# Side-chain swaps in a minibinder against a Rhodomicrobium Rap1a domain protein

The target is a Rap1a immunity protein domain-containing protein from Rhodomicrobium, possibly a single domain of the full protein. Its binding site is a mostly helical surface bordered by loops.

Target sequence: MSRAVRRWIAAVLAIFWLAMTGAVQADDGYTAADMLADCKPILRLAKPGSNPDELELEDTFATGNCWGAFLTVQQLLITRLETDRDPLLQVCVPEGVSLLHLIQIFDRFARLNPARQTEPFTTVAMAALRSGFPCSGK

The binder is a 77-residue minibinder that meets this site with two helices.

Starting binder sequence: SREEEIRRVKERIRFIKRAISFLETLLEIVERQLEKLGNSDPDGARKGRFLKSFTEEVIARLKAFLAKSEAKLAALQ

Here is the predicted structure of the unmutated complex.
């Protein structure tokens, strides 16, 4: 077997190995439906009239994922940037809106738009927040 | 006035820096959880990879806004 053939075989194996590791770490297409499922335990506890500060949340990966994602959304929203060219800046959240309220806005939007539940979470979440907190206010 | 705009831009920079710092701490926590999981919990790992990627994207967006705000402050001063 020539040196050139052996080097080509080694390169092919290295590319295959990188592809295998990349596939393991690749984004699995986390959708709005996935987030609805992860948020369901929180939403089940949040009956109409419930105090969101008194909810006792389960210590699960689903609950942590839901809460963590909406904590991240909240951090982006509090910056209140002046330019309106960024889609996230077109969300005008009133003072005092809780994380639970952000989750409920997302849940309602996704349930009213079932065809969009297969879209990426980020896309649907931003559409939900813009629908629930439009900046074209009075 | 120019002084009021400088004050507002400085306050915006503070909020953006605090948000980035909070999210970088969250990202460290998520990354440590992913390392502990390895391949022992594929569903937990999938959720963690999502949260890591999402948080990284928001941090990058906030860093772009920070750079723009700092350039605006420099132009006002």
């Amino acid at each position: 077997m020539s040196r050139a053939v052996r080097r080509w075989i080694a390169a092919v194996l290295a590319i295959f190995w990188l592809a295998m590791t990349g596939a393991v770490q690749a984004d699995d297409g986390y959708t709005a439906a996935d987030m609805l499922a992860d948020c369901k335990p929180i939403l089940r506890l949040a009956k109409p009239g419930s105090n969101p500060d008194e909810l006792e949340l389960e210590d699960t990966f689903a609950t942590g994922n839901c809460w963590g994602a909406f904590l991240t959304v909240q951090q982006l929203l509090i910056t209140r940037l002046e330019t309106d060219r960024d889609p996230l800046l077109q969300v005008c959240v009133p003072e005092g809106v809780s994380l639970l309220h952000l989750i409920q806005i997302f849940d309602r939007f996704a349930r009213l738009n079932p065809a969009r539940q297969t879209e990426p979470f980020t896309t649907v979440a931003m559409a939900a927040l813009r629908s629930g907190f439009p900046c074209s206010g009075k | 006035s120019r002084e009021e705009e400088i004050r507002r831009v400085k306050e915006r920079i503070r909020f953006i820096k605090r948000a980035i710092s909070f999210l970088e701490t969250l990202l460290e926590i998520v990354e440590r959880q992913l390392e502990k999981l390895g391949n022992s919990d594929p569903d937990g790992a999938r959720k963690g990879r999502f949260l890591k990627s999402f948080t990284e994207e928001v941090i990058a967006r906030l860093k772009a806004f920070l750079a723009k705000s700092e350039a605006k402050l420099a132009a006002l001063q």

All structures and binding changes here come from a computer model that evaluates predicted interfaces, and none is measured. Every swap is in the binder, and each variant is compared with the parent sequence, meaning the best design up to that point.

## 1. What does Arg12Lys do in helix 1?

Predicted binding stays about the same, so the parent sequence stands. Arginine forms a salt bridge with target Glu82, whereas lysine hydrogen-bonds to target Thr83. One polar contact may compensate for the other.

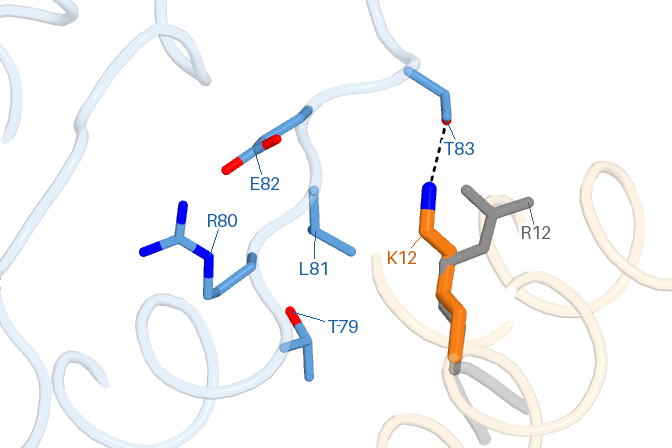
Arg12Lys near target Glu82 and Thr83, with the old side chain in gray, the new one in orange and target residues in blue. The close-ups each come from a single predicted structure, whose polar contacts are dashed; the text goes by what most predictions agree on, which may be fewer bonds.

## 2. How does Phe65Arg fare in helix 2?

This variant is predicted to bind more tightly and becomes the parent sequence. Phenylalanine rests against target Leu81. Arginine hydrogen-bonds to the backbone of target Leu76 and Thr79 and to the Thr79 side chain, and forms a salt bridge with target Asp84. Its charged, donor-rich tip probably suits the oxygens available where the target helix gives way to a loop. Binder Phe15 also gains contact with target Ile78 and Thr79.

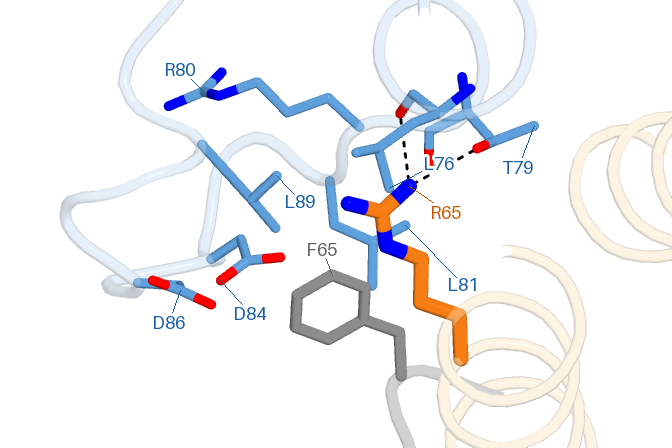
Phe65Arg among target Leu76, Thr79, Leu81 and Asp84.

## 3. What follows from Arg46Met in helix 2?

The swap is predicted to destabilize the complex and is dropped. Arginine pairs with target Asp34, while methionine only grazes target Tyr30. Methionine is also long and flexible, so the missing charge is the likely cost.

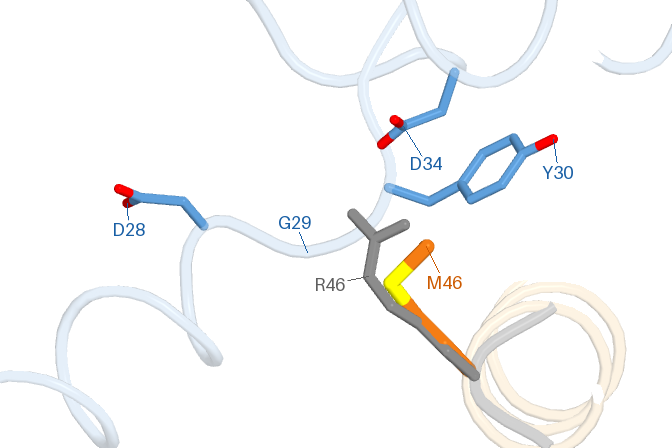
Arg46Met beside target Tyr30 and Asp34.

## 4. And Thr55Tyr, midway along helix 2?

It is predicted to bind far more weakly and is set aside. Threonine hydrogen-bonds to target Thr72. A large ring may not fit there, but the model cannot place this variant reliably, so crowding remains a guess.

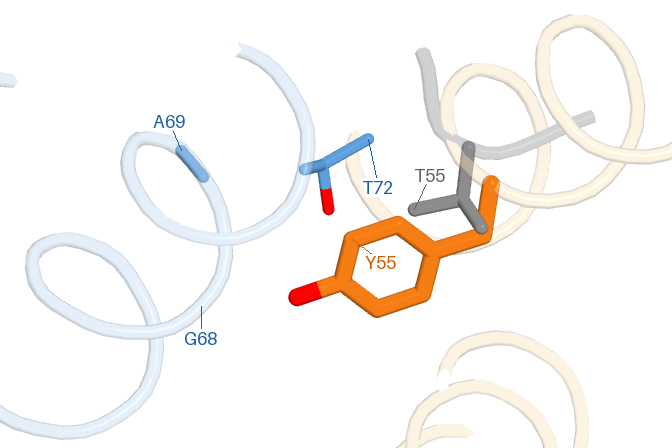
Thr55Tyr with target Gly68, Ala69 and Thr72.

## 5. What happens with Leu34Val/Arg65Ala?

The double variant is predicted to bind more weakly, and neither swap is kept. Binder position 34, in helix 1, has no lasting target contact with either side chain. Ala65 touches target Leu81 but gives up arginine's hydrogen bonds and salt bridge, and binder Phe15 loses its packing. Binder Arg46 and Arg49 gain polar contacts, apparently without making up the difference. Losing Arg65 is the likelier cause, though the two swaps are not tested apart.

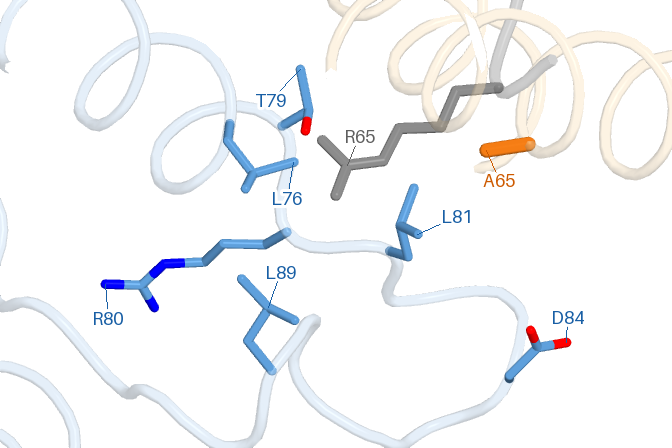
Arg65Ala among target Leu76, Thr79, Leu81 and Asp84.

## 6. What does Phe22Ile bring to helix 1?

The swap is predicted to stabilize the complex greatly and joins Arg65 in the parent sequence. Phenylalanine lies against target Leu71 and Gln75, while isoleucine keeps only Leu71. Elsewhere, binder Arg46 gains a hydrogen bond to the backbone of target Gly29, binder Lys68 reaches target Leu81, and binder Lys47 loses some packing. A smaller side chain may let the helices settle differently, but the local contacts do not explain so large an effect.

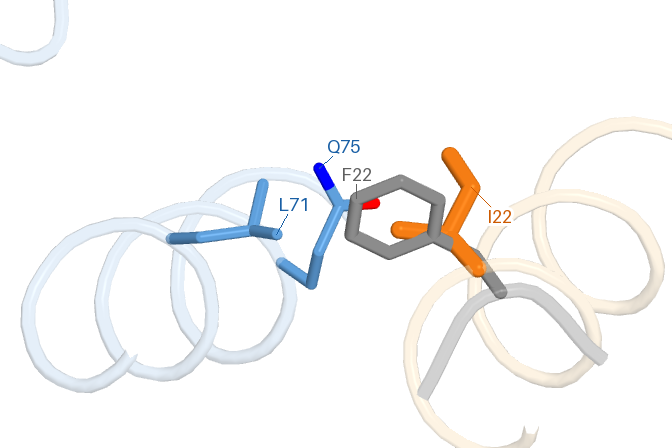
Phe22Ile beside target Leu71 and Gln75.

## 7. How does Phe15Arg, also in helix 1, compare?

Predicted binding hardly moves, and the parent sequence stays. The ring's packing against target Ile78 and Thr79 gives way to a hydrogen bond with the Ile78 backbone, apparently an even trade.

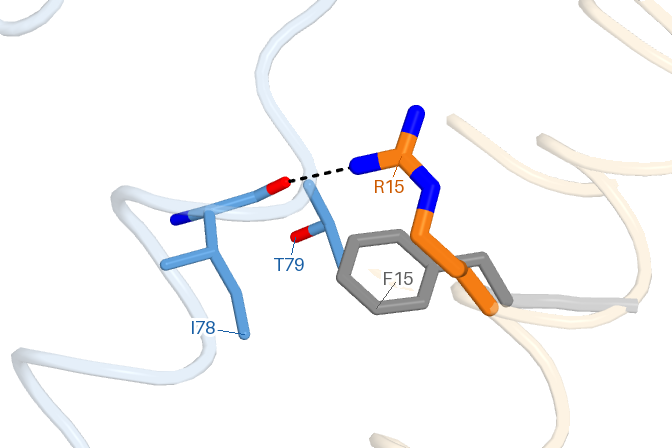
Phe15Arg beside target Ile78 and Thr79.

## 8. What about Leu37Ile, late in helix 1?

The variant is predicted to bind about as tightly and is not adopted. Leucine touches target Phe61, whereas isoleucine has no persistent partner, which suggests that this contact contributes little.

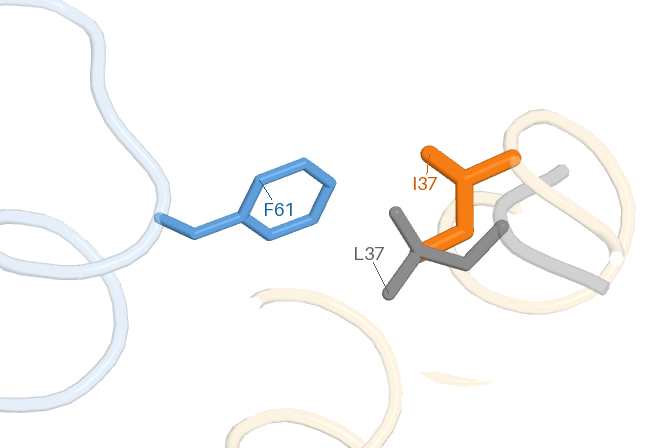
Leu37Ile near target Phe61.

## 9. What is the effect of Leu23Asp in the middle of helix 1?

It is predicted to destabilize the complex severely, so leucine stays. Leucine covers target Thr72 and Gln75. Aspartate keeps only Thr72, and binder Ile22 comes away from target Leu71. Although Thr72 and Gln75 are polar, neither offers a countercharge, so partly burying a carboxylate here is probably costly.

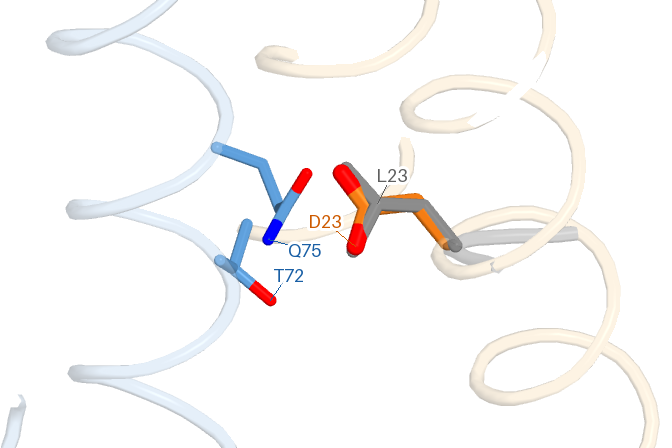
Leu23Asp near target Thr72 and Gln75, with the old binder superimposed on the new pose.

## 10. Where does Lys47Tyr in helix 2 lead?

This variant is predicted to bind much more weakly and is discarded. Lysine lies along target Tyr30 and Asp38, forming a salt bridge with the latter. Tyrosine cannot supply that charge and adds a rigid ring. Either could matter, but there is no dependable modelled arrangement to check.

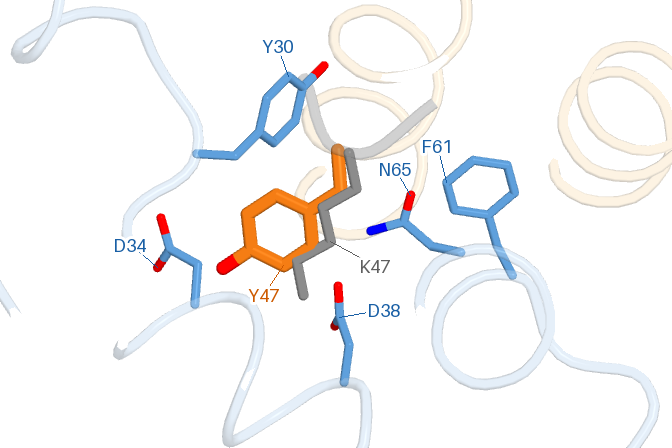
Lys47Tyr among target Tyr30, Asp34, Asp38 and Phe61.

## 11. How does Leu37Val fare?

The complex is predicted to be about as stable, and leucine remains. Valine is one carbon smaller yet still reaches target Phe61, so the interface changes little.

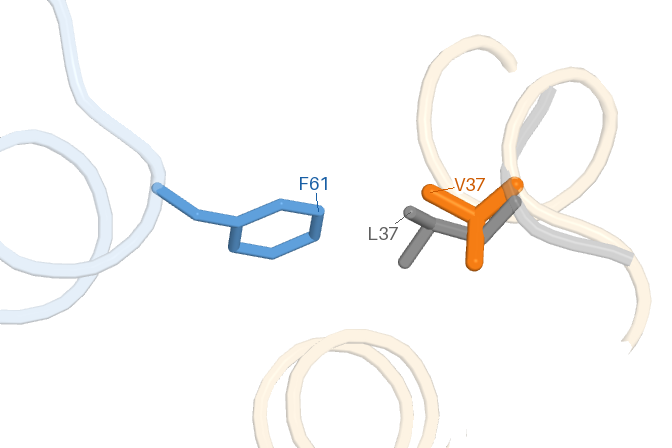
Leu37Val near target Phe61.

## 12. What comes of Ala19Gly in helix 1?

Predicted binding is essentially unchanged, and the swap is left behind. Alanine's methyl group sits against target Gln75, which glycine scarcely reaches, while binder Leu62 gains contact with target Thr79. Glycine generally makes helices less stable, but no binding penalty emerges in this prediction.

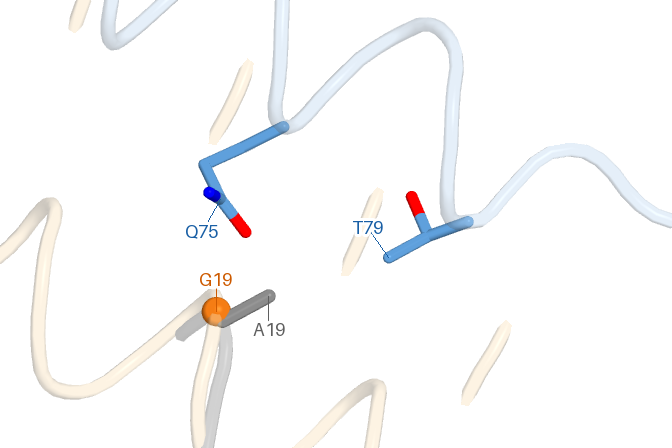
Ala19Gly beside target Gln75 and Thr79.

## 13. What happens with Phe15Arg/Arg61Ile?

The double variant is predicted to bind more tightly, and both swaps enter the parent sequence. Arg15 only brushes target Ile78 and Thr79, where phenylalanine packs. In helix 2, Ile61 keeps arginine's contact with target Leu76 but gives up a salt bridge to target Asp86. Binder Arg46 gains packing against target Tyr30, and binder Lys47 gains a hydrogen bond to it.

Phe15Arg alone is neutral in the same parent sequence, which points to Arg61Ile, by itself or in combination. A hydrophobic neighbour may suit target Leu76 better than a charged one.

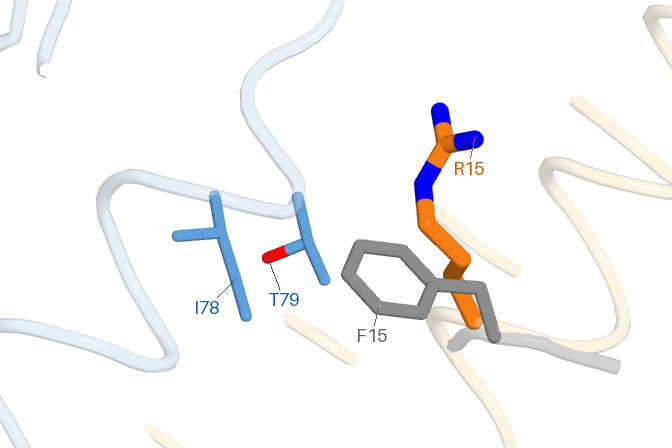
Phe15Arg with target Ile78 and Thr79.

## 14. What does Phe54Leu do in helix 2?

It is predicted to bind about equally well, and phenylalanine is retained. The ring spans target Ala69, Thr72, Val73 and Thr122, while leucine reaches just Ala69 and Thr72. Hydrophobic cover over that part of the patch may be enough.

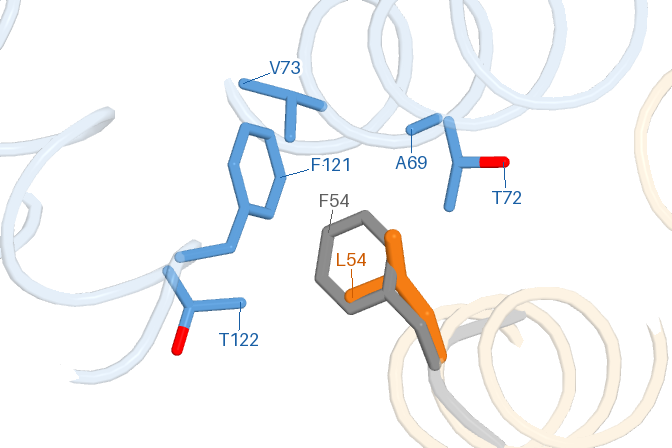
Phe54Leu among target Ala69, Thr72, Val73 and Thr122.

## 15. And Phe50Lys, one turn earlier?

Predicted binding holds roughly level, so the parent sequence is unchanged. Phenylalanine nestles among target Tyr30, Met35 and Phe121, whereas lysine keeps only Tyr30, and binder Phe54 takes up contact with Phe121. That adjustment, along with a positive charge near an acidic stretch of the target, may offset the lost ring.

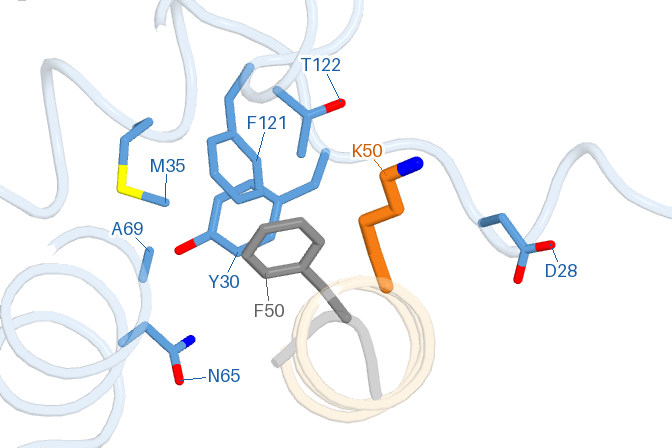
Phe50Lys among target Tyr30, Met35 and Phe121.

## 16. How does Leu26Ser in helix 1 turn out?

The swap has little predicted effect on the complex's stability and is not kept. Leucine lies over target Gly68, which serine only skims, and contacts shift around binder Arg46 and Lys47. The Gly68 contact from this position seems dispensable.

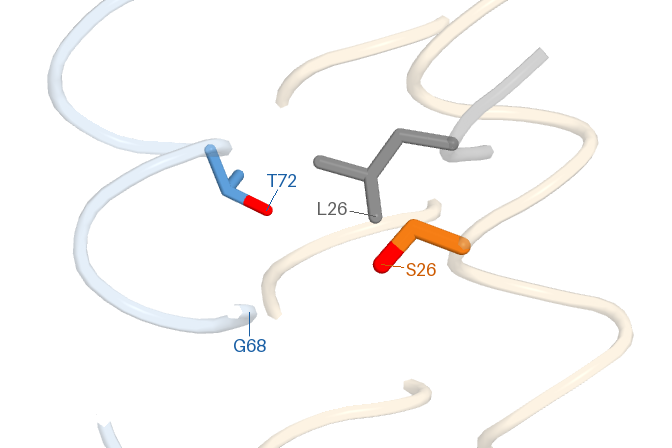
Leu26Ser near target Gly68 and Thr72.

## 17. What follows from Ile61Val?

The variant is predicted to bind much like the parent sequence, which keeps isoleucine. Both branched side chains rest on target Leu76, so the extra carbon appears to add little.

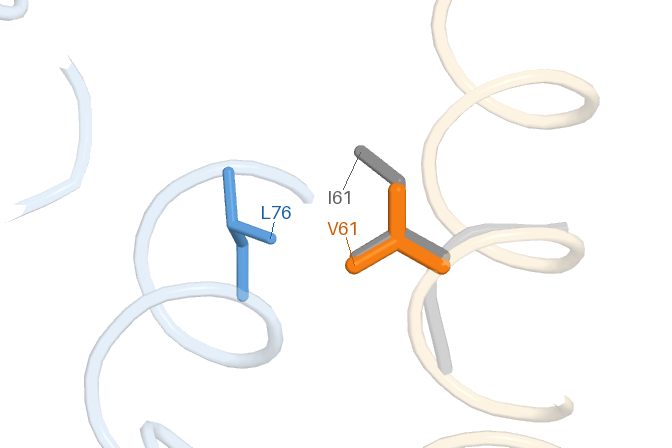
Ile61Val beside target Leu76.

## 18. What about Leu37Tyr?

Predicted binding is again similar, and leucine stays. Tyrosine preserves the contact with target Phe61, while binder Arg46 loses its hydrogen bond to target Gly29. With isoleucine and valine also tolerated, this position seems indifferent to shape.

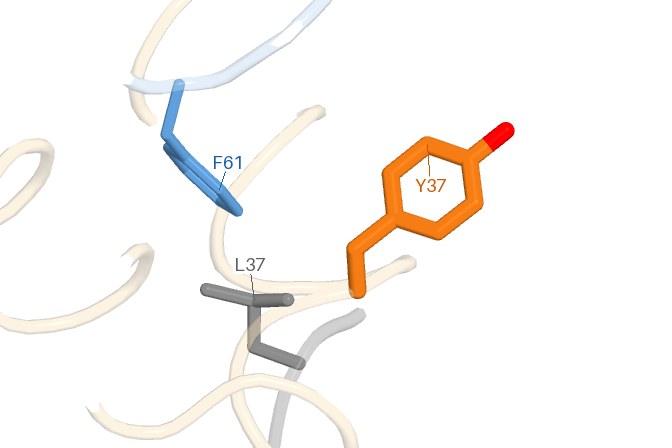
Leu37Tyr near target Phe61.

## 19. How does Asp41Ala/Phe50Gln compare?

The pair is predicted to destabilize the complex and is not carried forward. Asp41, in the binder's loop, makes glancing contact with target Phe61, and alanine makes no steady contact. Gln50 touches target Gly29 and Tyr30 but loses Met35 and Phe121, and binder Lys47 loses its hydrogen bond to Tyr30.

Phe50Lys incurs similar losses with no predicted penalty, so losing the ring is not a sufficient explanation. Glutamine's lack of charge, a change in the loop, or both could be responsible.

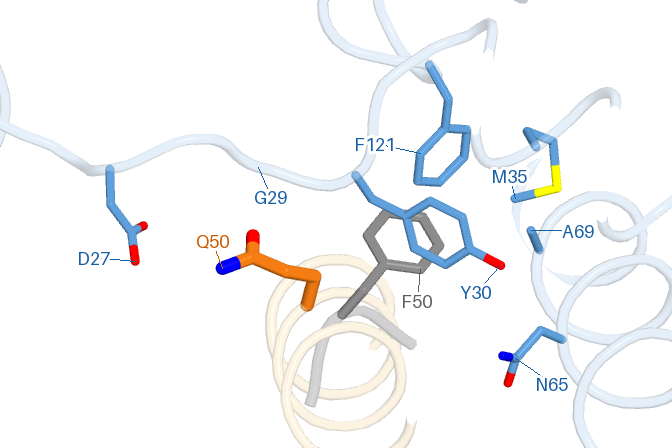
Phe50Gln among target Gly29, Tyr30, Met35 and Phe121.

## The best design in the series

Variant 13 ranks highest. It carries Phe15Arg/Phe22Ile/Arg61Ile/Phe65Arg and is predicted to bind far more tightly than the starting binder, with a confidently modelled interface.

Final binder sequence: SREEEIRRVKERIRRIKRAISILETLLEIVERQLEKLGNSDPDGARKGRFLKSFTEEVIAILKARLAKSEAKLAALQ

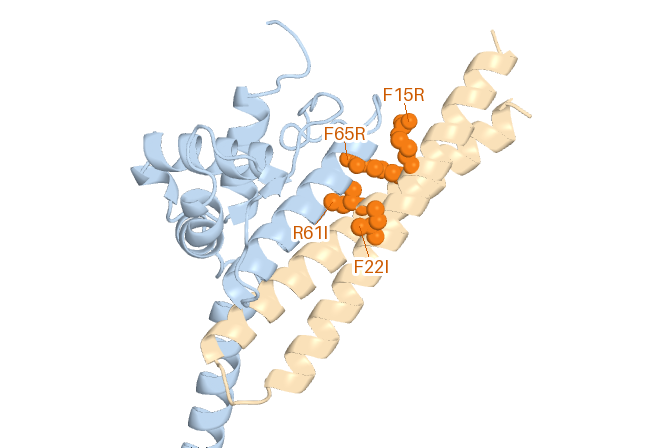
The whole final complex, with the target in pale blue, the binder in pale orange and the side chains that differ from the start as orange spheres.

## What does this target want from a binder?

The predictions favor a largely hydrophobic middle with positive charge at both ends. At one end, binder Arg46 and Lys47 pair with target Asp34 and Asp38. At the other, binder Arg65 pairs with target Asp84 and donates hydrogen bonds to target Leu76 and Thr79.

In between, they favor aliphatic side chains: binder Ile22 on target Leu71, binder Leu23 on target Thr72 and Gln75, and isoleucine or valine at binder position 61 on target Leu76. Binder position 54 accepts phenylalanine or leucine, position 50 accepts phenylalanine or lysine, and position 55 suits the small threonine. Binder positions 12, 15, 19, 26 and 37 tolerate the single swaps tried.

The predictions argue most strongly against phenylalanine at binder position 22, aspartate at 23 and tyrosine at 47 or 55. They also disfavor giving up arginine at 46 or 65, and combining Asp41Ala with Phe50Gln.